# Mutating a minibinder against a calcineurin-like phosphoesterase domain

The target is a calcineurin-like phosphoesterase domain-containing protein from Bacillota.

Target sequence: MRLFAIGDLHMSGGDDKPMDIFGPQWDRHFFHIRENWLNLVRDEDVVLVPGDISWAMQLQDAAEDLAEIGRLPGRKILCKGNHDYWWNSISRVRSVVPPSITVLQHSAADLKDFVVCGTRGWMIPTKDTPLGAQDEKIYLREAERLRLALDAAAGMADGRPLIAMMHYPPLLNGEMDSAYTALMEEYHVHTAVYGHLHGAGIQIGFTGEHNGVRYELVSCDSIGFSPKLILEK

Starting minibinder sequence: MSDLTEELRRRLERAMRELGIEDVSFSDEEIDREAREFERRYNGSPIFRAYFGAEDDWGYESALRDFVMPRIEALLEDDDDDDDDDR

In silico complex, binder last:
């Protein structure tokens, strides 16, 4: 089985919120993603999409974007990002997604050769940027949600590798230790994929191994608007 | 109330209207505290700006939008998110 990842699709449901106002590299970005996806991904493959799926404010508007993702090859595993305002109730989201889409919210899914878990996360404290009181509250709550996801994955793993997906970076270049990396290490996560970082911000992301865990930044612009092969068994 | 405080309030109120949230408001003190926190981080942290690609005007706009919405989501999560599908 092959496992791909690509985050931050930022689909607009065909409305008047085009991503190209955020920079010229985003011109027709989903058209390029779709072409690459059709060339690389087979129906038996799995694609992890760590957050920021659609700019829609309401679920009924996101449904067009979800249907378009559903028509792409492979089994898609999604988690919520910070711009997915339409994603307020996972049970309602599940009621509208196509059969090829599975959604995770501090939960896990069985992928035969692997177990995957997913949660949103939050920005981590850095030595230059201590968190304010509200952000620290959210950060610690999101760490507990990551533990819930990892517990669910560990409970079904039966010796199989654990794959984690988070929308927010669990670490950054130069800030390699957080509540999230501590949890990844405690649960012996094989690979963690994440998104959120764009443009100049891609430079603060980390791809590589840290304390026995592999981290992969997969925001769509960071990987050239093409699903990235993460793992093959 | 600073210009950023007024802008943050407008964005919070618009987002709440679009999401149909009627029972909750943010006090002037809450909004002002959050505006000062955003300014502290945005002006004082190159790493915070980099999170959003934020070395230009659209990066600032994206950073401000990303600062607003999770505060509203925290209100919703207390009511809906934790109950729905952990089981």
């Amino acid at each position: 089985m092959r496992l791909f990842a690509i985050g931050d699709l930022h689909m607009s449901g065909g409305d008047d919120k085009p991503m190209d106002i955020f920079g010229p590299q985003w011109d027709r970005h989903f058209f390029h993603i779709r072409e690459n996806w059709l060339n690389l991904v087979r129906d038996e493959d799995v694609v992890l999409v760590p957050g920021d799926i659609s700019w829609a404010m309401q679920l009924q508007d996101a449904a067009e974007d979800l249907a378009e993702i559903g028509r792409l090859p492979g089994r898609k595993i999604l988690c919520k990002g910070n711009h997915d305002y339409w994603w307020n109730s996972i049970s309602r989201v599940r009621s509208v997604v196509p059969p090829s889409i599975t959604v995770l919210q501090h939960s896990a899914a069985d992928l035969k050769d692997f177990v995957v878990c997913g949660t949103r996360g939050w920005m981590i404290p850095t030595k230059d940027t201590p968190l304010g009181a509200q952000d620290e509250k959210i950060y610690l709550r999101e760490a507990e949600r990551l533990r819930l996801a990892l517990d669910a994955a560990a409970g079904m793993a039966d010796g199989r590798p654990l794959i984690a997906m988070m929308h927010y970076p669990p670490l950054l270049n130069g800030e390699m230790d957080s509540a999230y990396t501590a949890l990844m290490e405690e649960y012996h996560v094989h690979t963690a994929v994440y998104g959120h970082l764009h443009g100049a911000g891609i430079q603060i992301g980390f791809t590589g191994e840290h304390n026995g865990v592999r981290y992969e930044l997969v925001s769509c612009d960071s990987i050239g608007f093409s699903p990235k092969l993460i793992l093959e068994k | 109330m600073s210009d950023l405080t007024e802008e943050l309030r407008r964005r919070l109120e618009r987002a709440m209207r679009e999401l149909g949230i009627e029972d909750v408001s943010f006090s002037d003190e809450e909004i002002d505290r959050e505006a000062r926190e955003f300014e502290r981080r945005y002006n004082g942290s190159p790493i915070f700006r980099a999170y959003f690609g934020a070395e230009d005007d659209w990066g600032y706009e994206s950073a401000l939008r990303d600062f607003v919405m999770p505060r509203i989501e925290a209100l919703l999560e207390d009511d809906d998110d934790d109950d729905d599908d952990d089981r």

All structures and binding effects described here were predicted by computation, and none was measured.

## Glu34→Lys

Versus the parent sequence, initially the starting design, the Glu34→Lys variant was predicted to be the weaker binder. Glu34, on the binder's second helix, had only grazed target Gln134, and the variant could not be placed reliably. So faint a contact did not explain the loss.

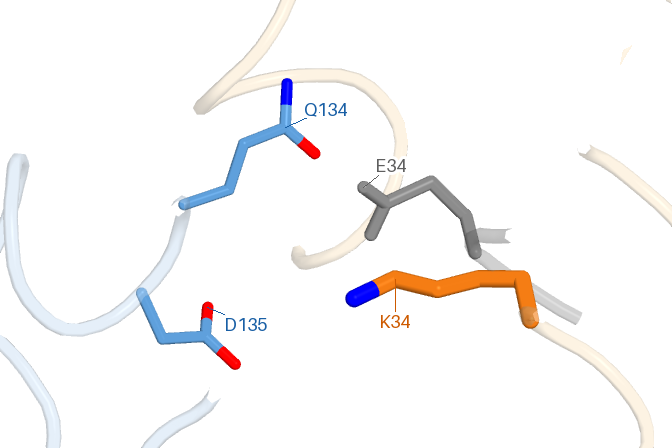
Glu34→Lys near target Gln134 and Asp135, with the old side chain gray, the new one orange and target residues blue. In every panel, a dashed line is a polar contact in that particular model; some don't hold up in repeat predictions, and the text doesn't count them.

## Glu18→Gln + Glu37→Lys + Asp86→Glu

The binder bearing Glu18→Gln + Glu37→Lys + Asp86→Glu was predicted to hold the target less well than the parent sequence. Glu18, on the first helix, had rested against target Met57 and hydrogen-bonded through its backbone to Gln58. Glu37 had bonded to the backbone of target Gly132, while Asp86 had no steady partner. Lysine might have been expected to suit nearby target Asp135, but no dependable pose emerged, and the loss could not be assigned to one mutation.

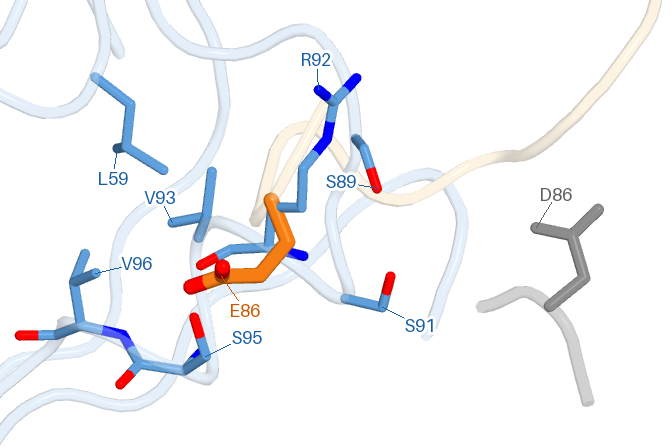
Asp86→Glu superposed on the parent pose, near target Ser89, Ser91 and Arg92.

## Ile47→Thr + Gly53→Asn + Pro70→Asp

Once Ile47→Thr + Gly53→Asn + Pro70→Asp was introduced, the predicted interaction strengthened, and the variant became the parent sequence. On the third helix, Thr47 kept isoleucine's packing against target Thr126 and added side-chain and backbone hydrogen bonds to Asp128. Threonine is branched like isoleucine, but its hydroxyl suits such a polar loop.

Asn53 reached target His198 and bonded to the backbone of Ala200, where glycine had made no lasting contact. Asp70, like proline, lay against target Trp122. Binder Ser45 also engaged target Asp128, while binder Arg65 lost Tyr85. The new hydrogen bonds plausibly helped, although no mutation was tested alone.

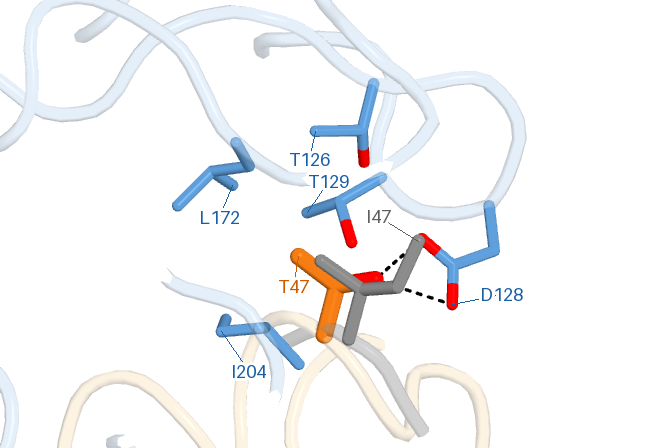
Ile47→Thr beside target Thr126, Asp128 and Thr129.

## Leu19→Gln + Arg40→Phe + Ser45→Gln

Making Leu19→Gln + Arg40→Phe + Ser45→Gln sent predicted binding sharply down. Leu19 had packed against target Met57, Arg40 had brushed Pro130, and the loop residue Ser45 had hydrogen-bonded to Asp128 and Thr129. No reliable pose remained. Glutamine may have been too polar for the methionine contact or too long for the serine's place.

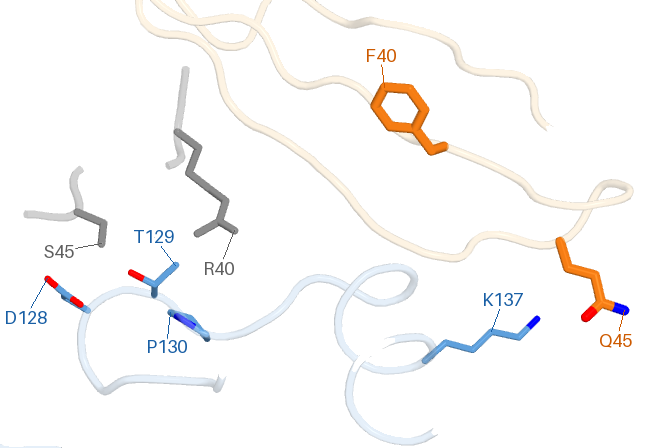
Ser45→Gln and Arg40→Phe superposed on the parent pose, near target Asp128, Thr129 and Pro130.

## Pro46→Ile + Glu73→Tyr + Glu77→Asn

Versus the parent sequence, the Pro46→Ile + Glu73→Tyr + Glu77→Asn variant was predicted to be a far weaker binder. Glu73, on the fourth helix, had formed salt bridges with target Arg120 and Arg141, while Pro46 and Glu77 had only skimmed Asp128 and Arg141, respectively. The variant's pose was uncertain, but withdrawing negative charge from this arginine patch was a plausible cause.

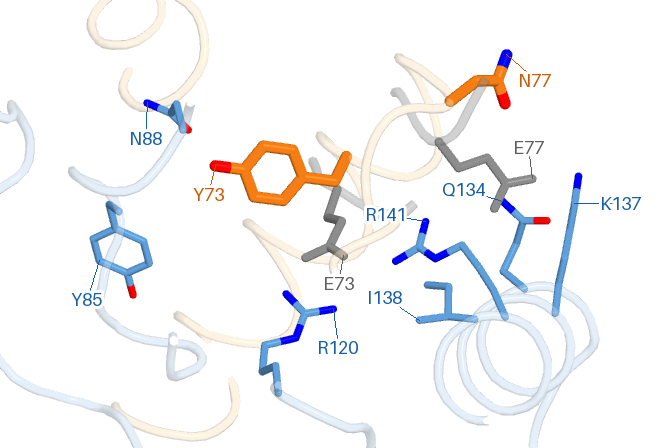
Glu73→Tyr and Glu77→Asn superposed on the parent pose, near target Arg120, Ile138 and Arg141.

## Asp70→Ile

The binder bearing Asp70→Ile was predicted to hold the target about as well as the parent sequence, which was retained. Both side chains packed against target Trp122, suggesting that this contact did not require a charge. Elsewhere, binder Phe52 gained contact with target Met123, while binder Ser45 lost its bond to Thr129.

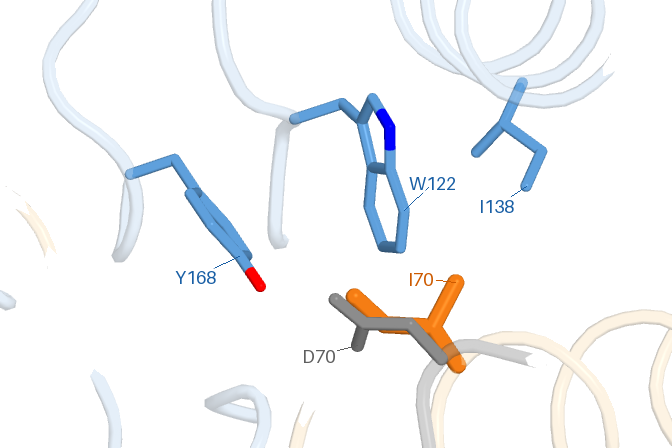
Asp70→Ile near target Trp122, Ile138 and Tyr168.

## Asp86→Asn

Once Asp86→Asn was introduced, the predicted interaction persisted essentially unaltered, and the mutation was not kept. Asp86, near the binder's C-terminus, had touched target Ser107, whereas asparagine found no steady partner. That peripheral contact appeared dispensable.

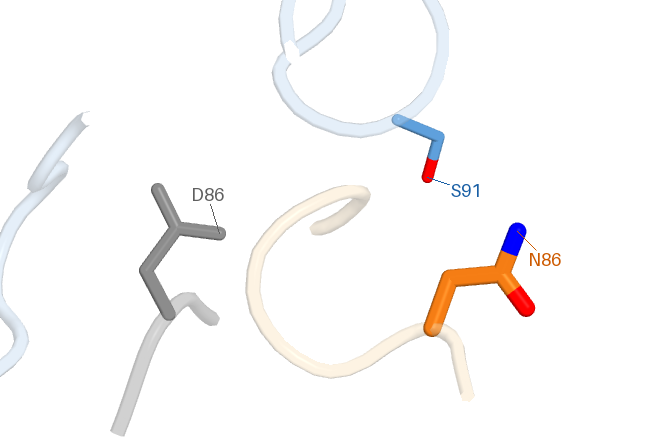
Asp86→Asn near target Ser91, with the old binder superposed on the new pose.

## Ala74→Ile

Making Ala74→Ile raised predicted binding, and the mutation was carried forward. From the fourth helix, alanine had reached only target Ile138. Isoleucine packed against Trp122, Gln134 and Asp135 as well, and binder Phe52 gained contact with target Met123. The larger hydrophobic side chain probably filled space between the target's tryptophan and the adjacent helix that a methyl group had left empty.

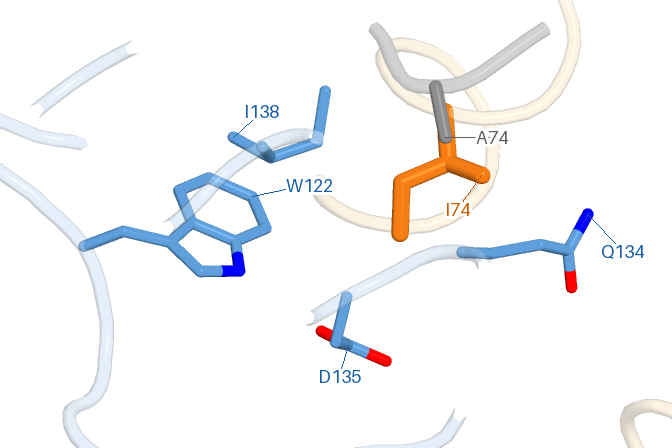
Ala74→Ile among target Trp122, Gln134, Asp135 and Ile138.

## Phe52→Met + Glu55→Asn + Trp58→Glu

Versus the parent sequence, the Phe52→Met + Glu55→Asn + Trp58→Glu variant was predicted to be the stronger binder, and it took over as parent. Yet each mutated position lost contact. Met52 gave up phenylalanine's packing on target Met123, and Asn55 and Glu58 only grazed Ala200 and Ile21, where their predecessors had packed.

The gains lay nearby. Binder Ala50 formed a backbone-to-backbone hydrogen bond with target Gly201, binder Tyr51 reached Leu197, and binder Ser45 bonded to the backbone of Asp128. Together, the mutations may have let the third helix seat better.

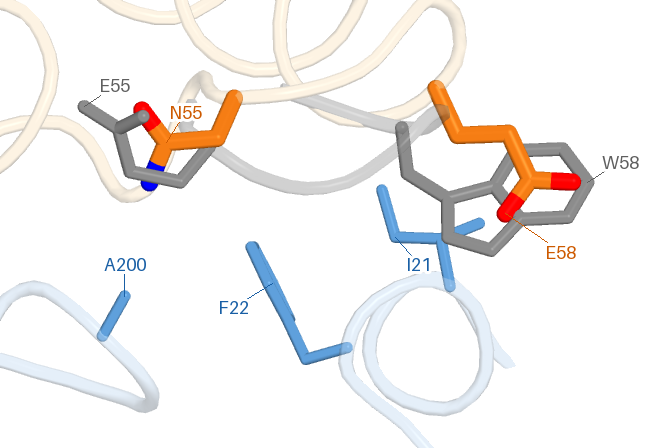
Trp58→Glu and Glu55→Asn near target Ile21, Phe22 and Ala200.

## Pro46→Lys + Asp66→Met + Asp81→Trp

The binder bearing Pro46→Lys + Asp66→Met + Asp81→Trp was predicted to hold the target less well than the parent sequence. Lys46 added a backbone hydrogen bond to target Asp128, but Met66 traded aspartate's bond to His83 for packing against Phe22 and His83. Trp81 surrendered salt bridges with target Lys80, Arg120 and Arg145, and merely brushed Asn88. The lost polar pairings probably outweighed the new contacts.

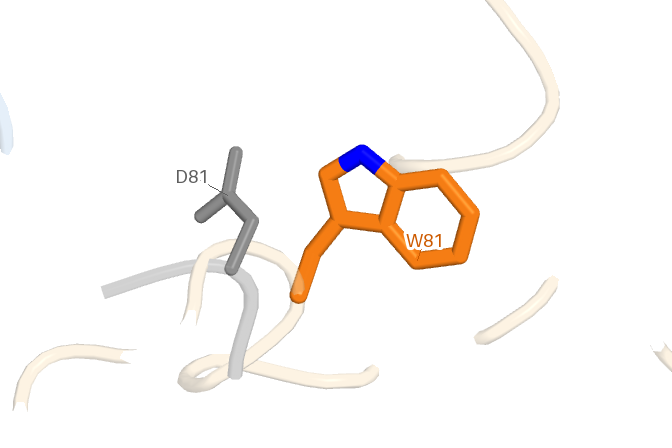
Asp81→Trp with the old binder superposed on the new pose and no target residue close enough to draw.

## Asp56→Thr

Once Asp56→Thr was introduced, the predicted interaction strengthened, giving a new parent sequence. Neither side chain made steady contact with the target from this loop. Elsewhere, binder Ser45 and Asp83 lost hydrogen bonds to the backbone of target Asp128 and to Ser89, respectively, so the contacts did not explain the gain.

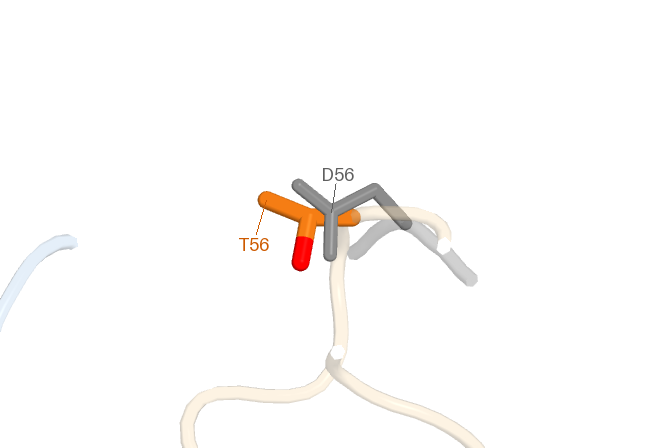
Asp56→Thr, with no target residue close enough to draw.

## Asp78→Glu

Making Asp78→Glu left predicted binding about where it was, and the parent sequence stood. Aspartate had lightly touched target Gln134 and Lys137, while glutamate had no lasting contact. Binder Asp79 gained a salt bridge with target Arg145 without evident benefit. This edge of the fourth helix seemed to tolerate either acid.

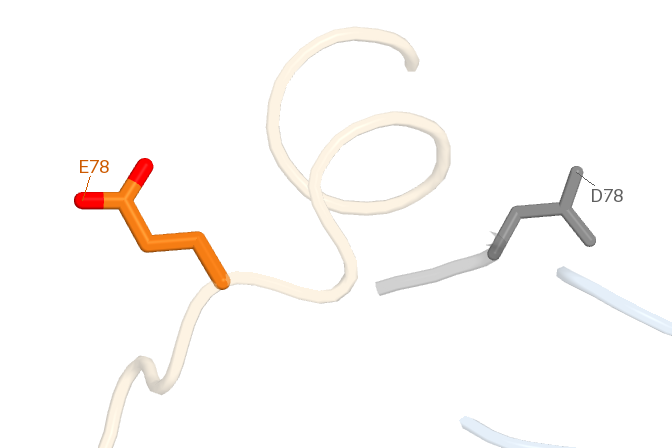
Asp78→Glu with the old binder superposed on the new pose and no target residue close enough to draw.

## Arg71→Asn

Versus the parent sequence, the Arg71→Asn variant was predicted to be a far weaker binder. Arg71 had formed a salt bridge from the fourth helix to target Asp135, which the short, neutral asparagine did not reach. Binder Glu73 also lost its bridge to target Arg141. The arginine therefore seemed to anchor this part of the helix.

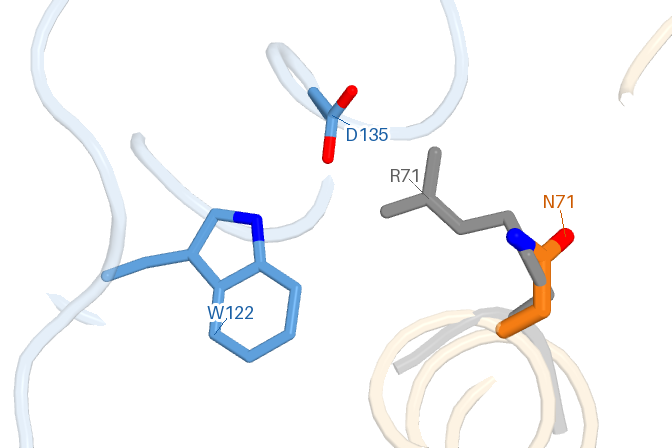
Arg71→Asn near target Trp122 and Asp135.

## Arg36→Glu + Leu64→Tyr + Asp66→Glu

The binder bearing Arg36→Glu + Leu64→Tyr + Asp66→Glu was predicted to hold the target less well than the parent sequence. Positions 36 and 64 had no steady target contact before or after. Glu66 kept aspartate's hydrogen bond to target His83 and added one to Asn82, but binder Tyr51 lost its packing against Leu197 and Ile204. The extra bond may not have repaid the poorer fit of the tyrosine.

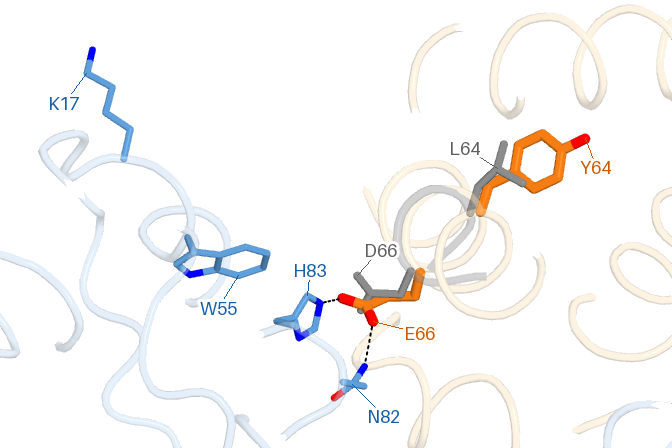
Asp66→Glu and Leu64→Tyr near target Trp55, Asn82 and His83.

## Glu37→Ser

Once Glu37→Ser was introduced, the predicted interaction weakened. Glu37, on the second helix, had lain close to the like-charged target Asp135, and serine made no steady contact. Despite removing that apparent repulsion, the mutation cost binder Tyr51 its packing against target Leu172, Leu197 and Ile204, though the tyrosine gained hydrogen bonds to Met123 and His196. The effect was probably indirect.

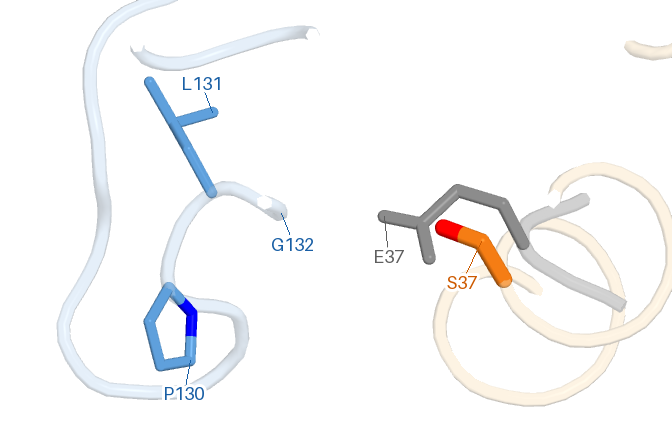
Glu37→Ser near target Pro130, Leu131 and Gly132.

## Tyr51→Phe + Asp70→Tyr + Arg71→Lys

Making Tyr51→Phe + Asp70→Tyr + Arg71→Lys sent predicted binding sharply down. The pose shifted, and Phe51 kept much of tyrosine's pocket but lost target Leu197 and Ile204. Tyr70 added hydrogen bonds to target Trp122 and Asp135, while Lys71, despite its positive charge, lost arginine's salt bridge to Asp135. That loss echoed the Arg71→Asn trial, although the bulky Tyr70 or the missing hydroxyl at position 51 could also have contributed.

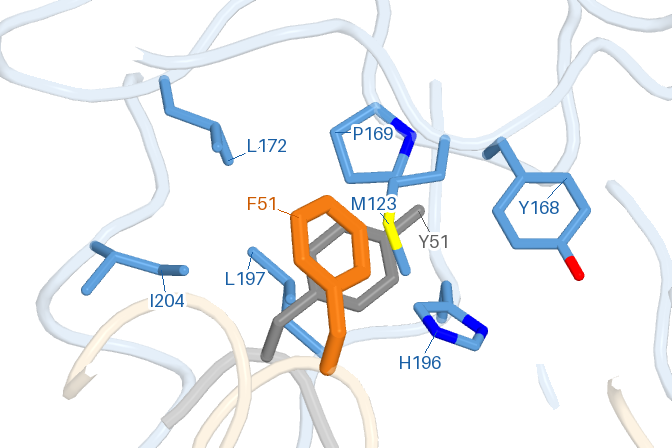
Tyr51→Phe among target Met123, Tyr168, Pro169, Leu172, His196, Leu197 and Ile204.

## The resulting design and the target's preferences

The best design carried Ile47→Thr + Phe52→Met + Gly53→Asn + Glu55→Asn + Asp56→Thr + Trp58→Glu + Pro70→Asp + Ala74→Ile. It was predicted to bind far better than the starting design, with a confidently modelled interface.

Final sequence: MSDLTEELRRRLERAMRELGIEDVSFSDEEIDREAREFERRYNGSPTFRAYMNANTDEGYESALRDFVMDRIEILLEDDDDDDDDDR

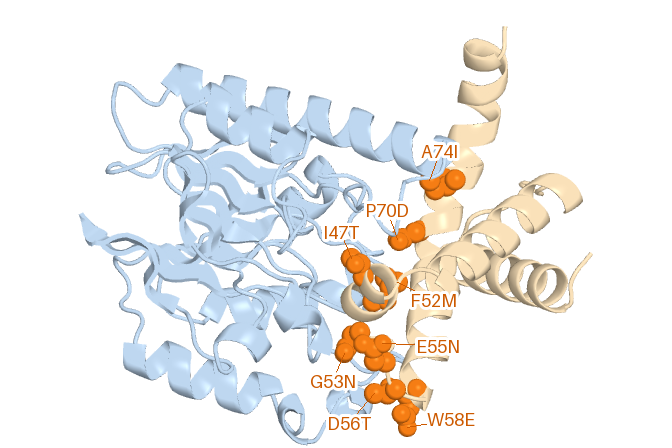
The final complex, with the target pale blue, the binder pale orange and side chains that differ from the start shown as orange spheres.

The predictions favored a binder with well-seated hydrophobic anchors. Binder Tyr51 filled the pocket lined by target Met123, Tyr168, Pro169, Leu172, His196, Leu197 and Ile204, and isoleucine outperformed alanine at binder position 74, beside target Trp122. Binder position 70 accepted aspartate or isoleucine.

Around these anchors, the favored designs had compact hydrogen-bonding side chains: binder Ser45 and Thr47 at the target's Asp128 loop, Asn53 at the Ala200 backbone, and Asp66 at His83. They also paired charges, with binder Arg41 and Arg71 facing target Asp135, and binder Glu73 and Glu77 facing the Arg120 and Arg141 patch. Arg71 had the clearest support, since most of the others changed only in combination or not at all.

The predictions argued against replacing Arg71, stripping acids from the arginine patch or loosening Tyr51 to gain a hydrogen bond elsewhere. They also favored keeping binder Glu34 and Glu37, even though both lay near the negative charge of target Asp135.